# Nanobody variants against an Asp23/Gls24 family protein

The target was an Asp23/Gls24 family envelope stress response protein from Actinomycetota: MKDDLKGEGVEISREAVATLAAQAASAVPGVAACQQKTVESITSRVKREFVHKGVKVEREDGSYRLSVYLRVCYGVNLPSLAYEVARKVKDYVEGLTEVAVDEVEVVIEDVEMPD

The starting nanobody, numbered sequentially along its chain, was: QVQLVESGGGLVQPGGSLRLSCVASGFTAEDDYDGGMGWFRQAPGKEREGLSRISSDPSGYTSYSDSVKGRFTISRDNAKNTVYLQMNSLKPEDTAVYYCARFSFNPRTGTLRTYWGQGTQVTVSS

Backbone model:
């Protein structure tokens, strides 16, 4: 963690990466929300996983691995939406951080009827 | 069984040109959607840097990092599963190992993964 940037605009923290990913995901038509999943970190064994704004961020060997947890609108084509989310998240995060994103997993947690 | 094989690297003088090629094979259609291809590079002591990407759809959208825009051109031959990087006006700071990447999406798991080649060395020096 000593190599984190100072402040939000100087160093790229895992929270900042999660925020970027959530922004990209939310811009995809059919995404109702990038749900924030509470991961209760009760013991030191579970502290390695980090979920912020519905995004789990892992860093391994200079690359990111991301999991994005979504609620989506009823009636969307789920494989197409998941692909578009994954692609936009990868592109946006890599473009702003200049760090490779080796994996984006899209998890559909809920399906909502549109109002 | 997924393979990405780069070629075309080497030693070149400043101002020179190189063309890199990358052939992808071993991807299956049912569980492995083509999410596009791209080029990255890594200089000693630095992070792996994204240079250019090209989408898989018929439009063939491309993007470039600011450091190479105007000098490098990505192109793709979908029939051959091959992506190219034409590198012009090369500079000493372009010296790095260049990696081909393929982005593959598995719709059953909702996962987009990057597959990497072994890399090809490009050295730009007098």
């Amino acid at each position: 963690m000593k190599d984190d940037l100072k402040g939000e605009g100087v160093e790229i923290s895992r929270e900042a990466v999660a925020t970027l990913a959530a922004q990209a995901a939310s811009a995809v038509p059919g995404v109702a929300a990038c749900q924030q999943k509470t991961v209760e970190s009760i013991t030191s064994r579970v502290k390695r996983e980090f979920v912020h704004k519905g995004v789990k961020v892992e860093r391994e060997d200079g690359s990111y691995r991301l999991s994005v947890y979504l609620r989506v609108c009823y009636g969307v084509n789920l494989p197409s939406l998941a692909y578009e989310v994954a692609r936009k998240v990868k592109d946006y995060v890599e473009g702003l951080t200049e760090v490779a994103v080796d994996e984006v997993e899209v998890v559909i947690e809920d399906v909502e009827m549109p109002d | 069984q997924v393979q990405l094989v780069e070629s075309g690297g080497g030693l070149v003088q400043p101002g020179g040109s190189l063309r890199l090629s990358c052939v992808a094979s071993g991807f299956t259609a049912e569980d492995d959607y083509d999410g596009g291809m791209g080029w990255f590079r890594q200089a000693p002591g630095k992070e792996r840097e994204g240079l250019s990407r090209i989408s898989s759809d018929p439009s063939g959208y491309t993007s470039y990092s600011d450091s190479v825009k105007g000098r490098f051109t990505i192109s793709r031959d979908n029939a051959k599963n091959t992506v190219y990087l034409q590198m012009n006006s090369l500079k000493p700071e372009d010296t790095a190992v260049y990696y081909c990447a393929r982005f593959s999406f598995n719709p059953r798991t909702g996962t987009l993964r990057t597959y990497w080649g072994q890399g090809t060395q490009v050295t730009v020096s007098s």

All structures and binding outcomes described here were predicted by computer, and none was measured in a laboratory.

1. The first mutant carried Gly35→Trp in the nanobody's CDR1, where the glycine only grazed the target's Tyr83. It came out far behind the starting design in the prediction. No reliable binding pose emerged, so there were no new contacts to inspect. The large indole ring may have found too little room beside the target helix.

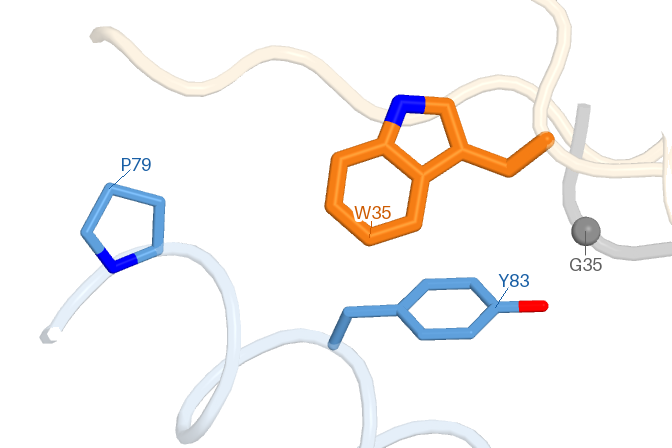
Gly35→Trp is shown with the old residue in gray, the new side chain in orange, and target Pro79 and Tyr83 in blue. In every panel, a dashed line is a polar contact in that particular model; a bond that most other predictions lack is treated as absent in the text.

2. Arg53→Ser changed a CDR2 arginine that lay against the target's helical residues Asp91 and Glu94 and formed salt bridges with them. The edit was computed to be strongly unfavorable, and the nanobody could not be placed with confidence. Serine, being short and neutral, probably could neither reach those carboxylates nor balance their charge.

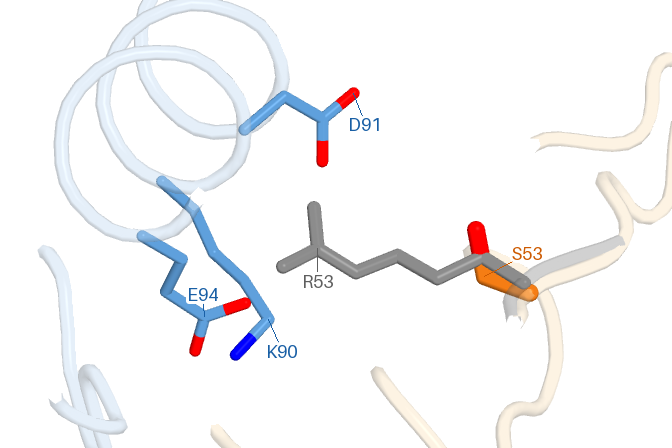
Arg53→Ser is overlaid on the earlier pose, with target Lys90, Asp91 and Glu94.

3. Gly35→Val put a smaller, branched side chain on the glycine that brushed target Tyr83. This mutant was predicted to bind far more weakly, with no dependable pose. Since valine fared poorly just as tryptophan had, the position may have needed glycine's tiny size or its unusual backbone freedom.

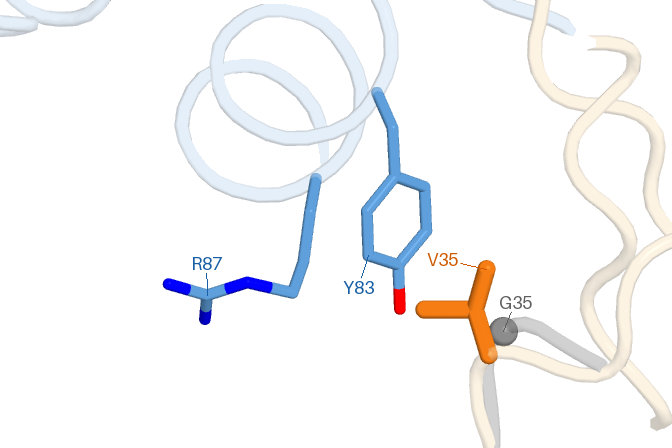
Gly35→Val is shown near target Tyr83 and Arg87.

4. In CDR3, Thr111→Glu replaced a threonine that rested on Glu103 and Glu105 of a target strand. The prediction put this mutant far behind and left its placement uncertain. A new carboxylate would have faced acidic neighbors, so repulsion was one plausible contributor.

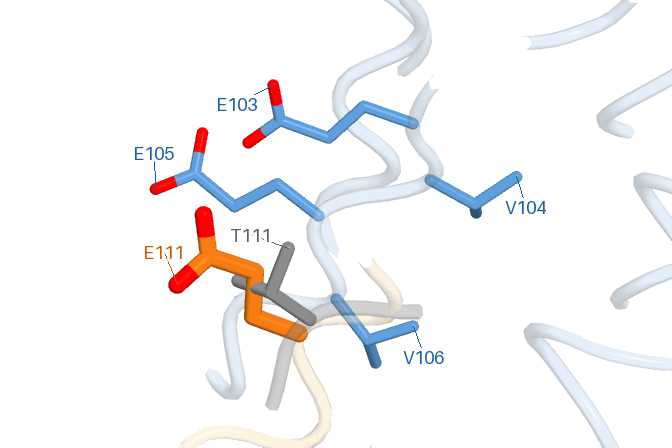
Thr111→Glu is shown beside target Glu103, Val104, Glu105 and Val106.

5. Arg53→Phe exchanged the arginine paired with target Asp91 and Glu94 for an aromatic residue. Much weaker binding was predicted, and no convincing complex formed in the model. Phenylalanine offered bulk that serine lacked, which suggested that size could not stand in for positive charge. The starting sequence remained the best design so far.

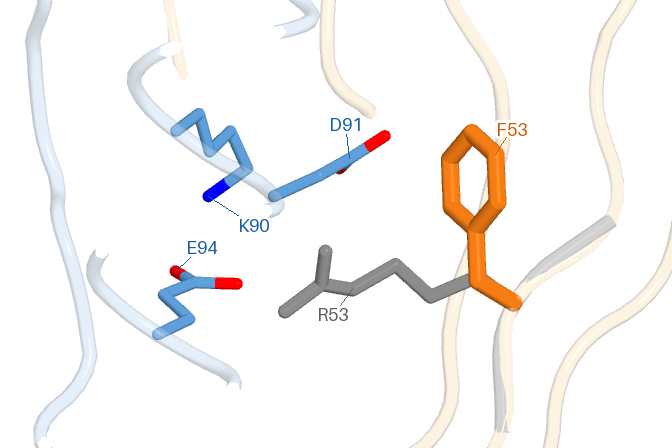
Arg53→Phe is overlaid on the earlier pose, with target Lys90, Asp91 and Glu94.

6. Gly110→Tyr added a side chain to a CDR3 residue whose contact was a backbone-to-backbone hydrogen bond with target Val106. The mutant came out ahead in the prediction and became the best design so far. Tyrosine kept that bond while settling against the target's Leu78, Pro79, Ala82, Val106 and Ile108. The gain likely came from covering this nonpolar patch between helix and strand, which glycine had no means of filling.

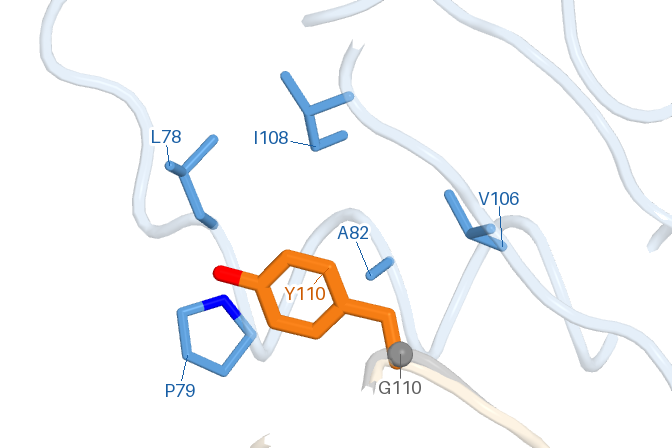
Gly110→Tyr is shown among target Leu78, Pro79, Ala82, Val106 and Ile108.

7. With Tyr110 retained in the nanobody, Thr111→Ile altered the next residue, which now leaned on target Glu103. Predicted binding was essentially unchanged, and the edit was not kept. Isoleucine touched target Glu105 as well as Glu103. Like threonine, it is uncharged and branched at the beta carbon, which may explain why it was tolerated.

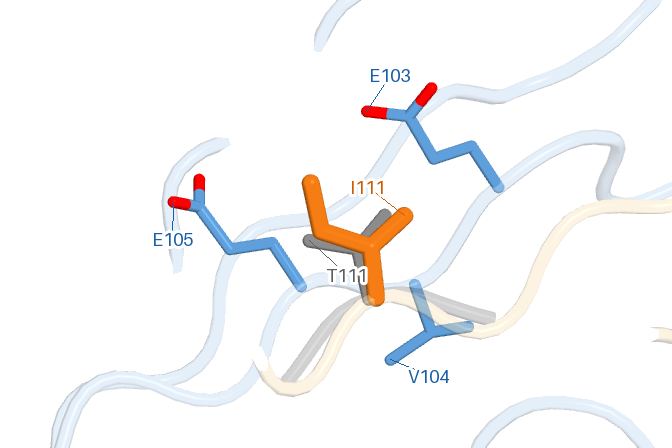
Thr111→Ile is shown beside target Glu103, Val104 and Glu105.

8. Thr114→Val swapped a hydroxyl for a methyl group in CDR3. The threonine had hydrogen-bonded to the target's Lys90 and Val101 backbone, and lay against its Asp102, joined to it backbone to backbone. This edit was computed to be highly unfavorable, leaving no trustworthy pose. Because valine has nearly the same shape, the hydroxyl's hydrogen bonding was the likeliest loss.

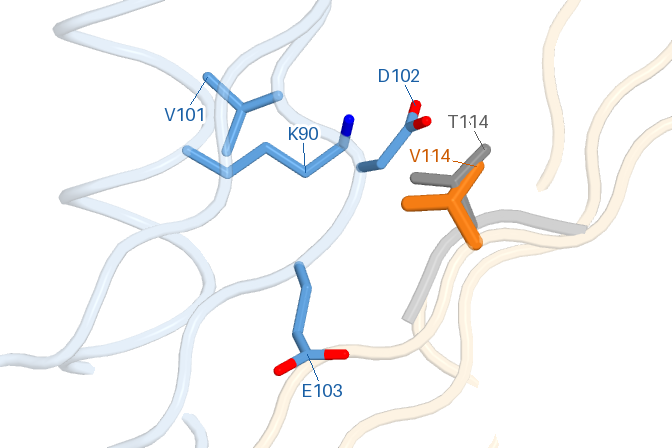
Thr114→Val is overlaid on the earlier pose, with target Lys90, Val101, Asp102 and Glu103.

9. Asp57→Ser changed a CDR2 residue that had no consistent contact with the target. The mutant fell far behind in the prediction, and its position on the target was unresolved. The contacts did not explain this, although the aspartate might have helped shape its own loop.

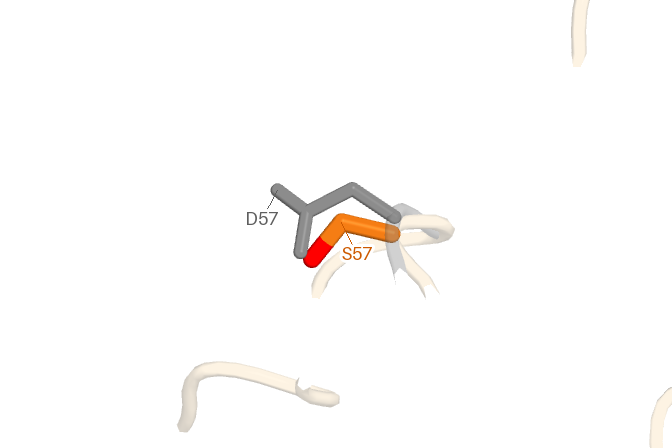
Asp57→Ser is overlaid on the earlier pose, with no target residue near enough to draw.

10. Leu112→Tyr enlarged a CDR3 residue that touched Ala86 and Lys90 on the target helix while its backbone bonded to that of target Val104. The mutant was predicted to bind more tightly, and the edit was carried forward. Tyrosine preserved those contacts and also reached target Tyr83 and Arg87, while the nanobody's framework Phe40 gained contact with target Glu94. The longer, flat side chain probably helped by covering more of the helix face.

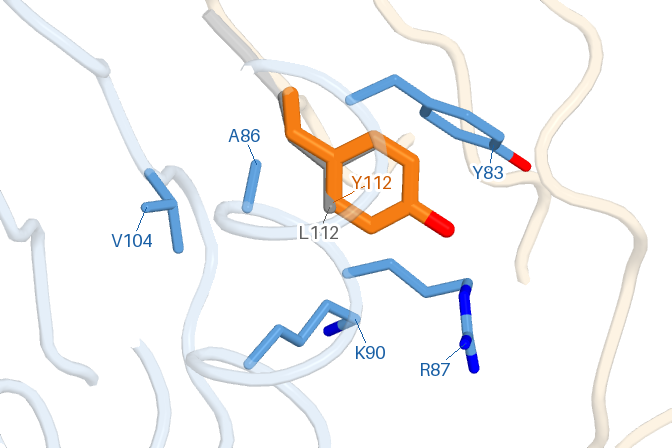
Leu112→Tyr is shown with target Tyr83, Ala86, Arg87, Lys90 and Val104.

11. Tyr110→Gly, made with the nanobody's Tyr112 in place, removed the ring lying on target Leu78, Pro79, Ala82, Val106 and Ile108. The reversal came out far behind in the prediction. The nanobody adopted a different pose, with its Gly110 backbone bonded to that of target Ile108 instead of Val106. In this sequence, the ring apparently helped hold CDR3 in position as well as burying nonpolar surface, and Tyr110 stayed.

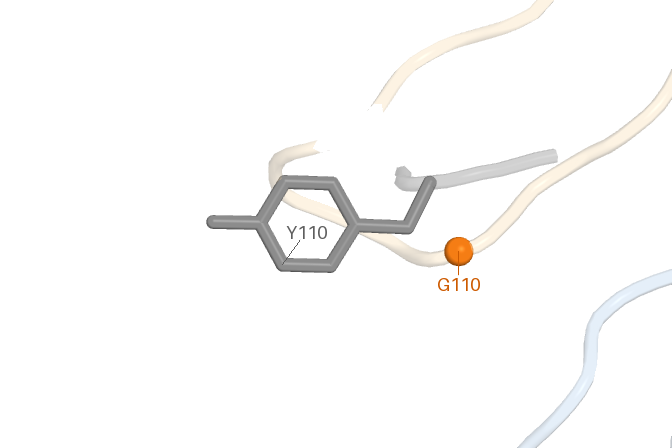
Tyr110→Gly is shown with the earlier binder overlaid on the mutant and no target residue near enough to draw.

12. Thr111→Ile was next made between the nanobody's Tyr110 and Tyr112, where the threonine still contacted target Glu103. Here it was computed to be favorable, giving a new best design so far. Isoleucine again lay against target Glu103 and Glu105, so its contacts did not explain why a previously neutral edit now helped. The neighboring Tyr112, absent before, may have subtly changed how the segment sat.

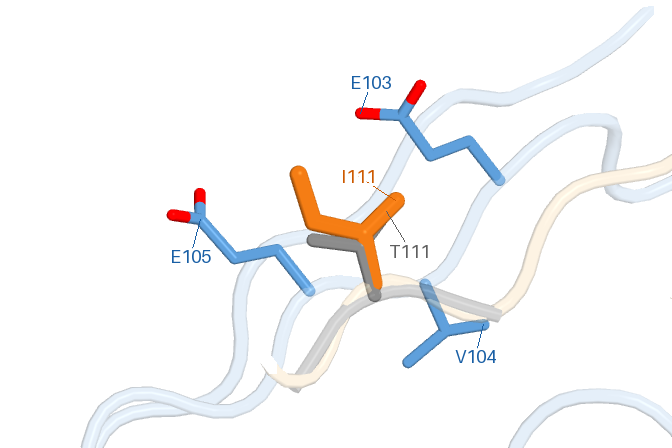
Thr111→Ile is shown alongside target Glu103, Val104 and Glu105.

13. Arg53→Asn put a neutral amide in place of the arginine that rested on target Asp91 and formed salt bridges with it and Glu94. The mutant was predicted to bind far more weakly. It sat differently on the target, and the asparagine made no lasting contact. Together with serine and phenylalanine, this pointed to a need for arginine's reach and positive charge.

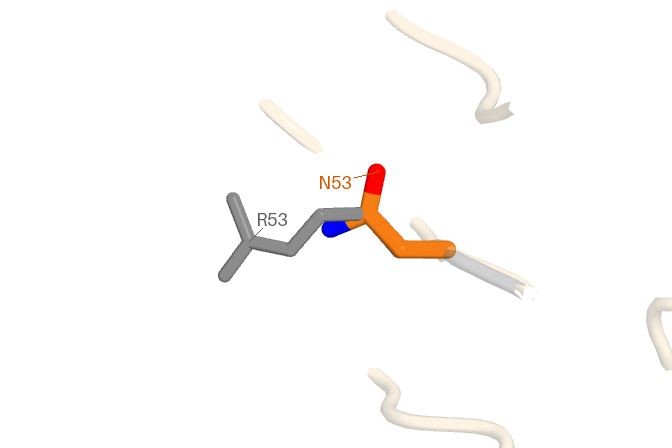
Arg53→Asn is shown with the earlier binder overlaid on the mutant and no target residue near enough to draw.

14. Ile111→Arg introduced a positive charge where isoleucine met target Glu103 and Glu105. In the prediction it finished far behind the best design so far. Arginine formed a salt bridge with target Glu105 and touched Val107, but in an altered pose. With both glutamate and arginine disfavored, matching charges could not be the whole story. An uncharged, beta-branched residue probably better supported the extended backbone running along the target strand.

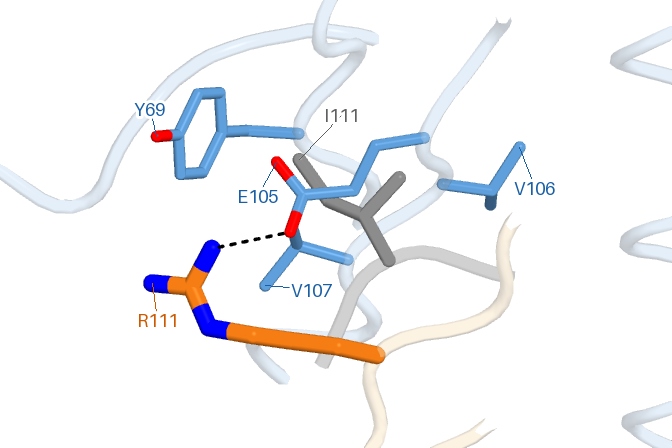
Ile111→Arg is shown with the earlier binder overlaid on the mutant, near target Tyr69, Glu105, Val106 and Val107.

15. Phe105→Trp enlarged a CDR3 ring seated on the target helix at Ala82, Tyr83 and Ala86. The edit was computed to be very unfavorable and was not retained. Tryptophan touched the same residues, but the nanobody's Tyr110 lost contact with target Leu78. The bigger ring may have crowded that tyrosine, though so small a change in contacts did not fully account for so large a loss.

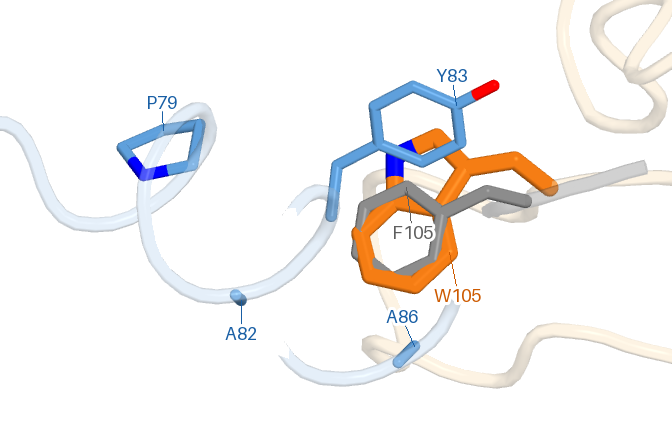
Phe105→Trp is shown with target Pro79, Ala82, Tyr83 and Ala86.

The best design overall combined Gly110→Tyr, Thr111→Ile and Leu112→Tyr. It came out far ahead of the start in the prediction, with a confidently modelled interface.

Its sequence was: QVQLVESGGGLVQPGGSLRLSCVASGFTAEDDYDGGMGWFRQAPGKEREGLSRISSDPSGYTSYSDSVKGRFTISRDNAKNTVYLQMNSLKPEDTAVYYCARFSFNPRTYIYRTYWGQGTQVTVSS

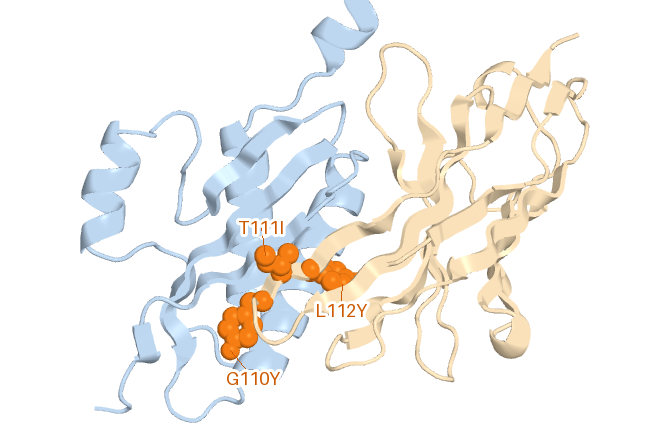
The whole final complex is shown with the target in pale blue, the nanobody in pale orange, and the side chains from Gly110→Tyr, Thr111→Ile and Leu112→Tyr as orange spheres.

For this target, the predictions favored a CDR3 whose backbone paired with the target's Asp102, Val104 and Val106 while aromatic side chains covered the adjoining helix. On the nanobody, that meant tyrosine at 110 for the nonpolar patch, tyrosine at 112 for the helix face, and phenylalanine rather than tryptophan at 105. Position 111 suited an uncharged, beta-branched residue, with isoleucine preferred once both tyrosines were present.

The favored polar anchors were the nanobody's Arg53, reaching target Asp91 and Glu94, and its Thr114, offering a hydroxyl to target Lys90 and the nearby loop backbone. Other modelled contacts were never tested by an edit, including salt bridges from nanobody Glu47 to target Arg59 and from nanobody Arg113 to target Glu103, and framework Phe40 and Trp116 resting on target Ala100. Within the nanobody, the predictions argued against neutralizing Arg53, removing the Thr114 hydroxyl, putting either charge at 111, or adding bulk at 35 or 105. They also favored keeping its Asp57, even though that residue made no steady contact with the target.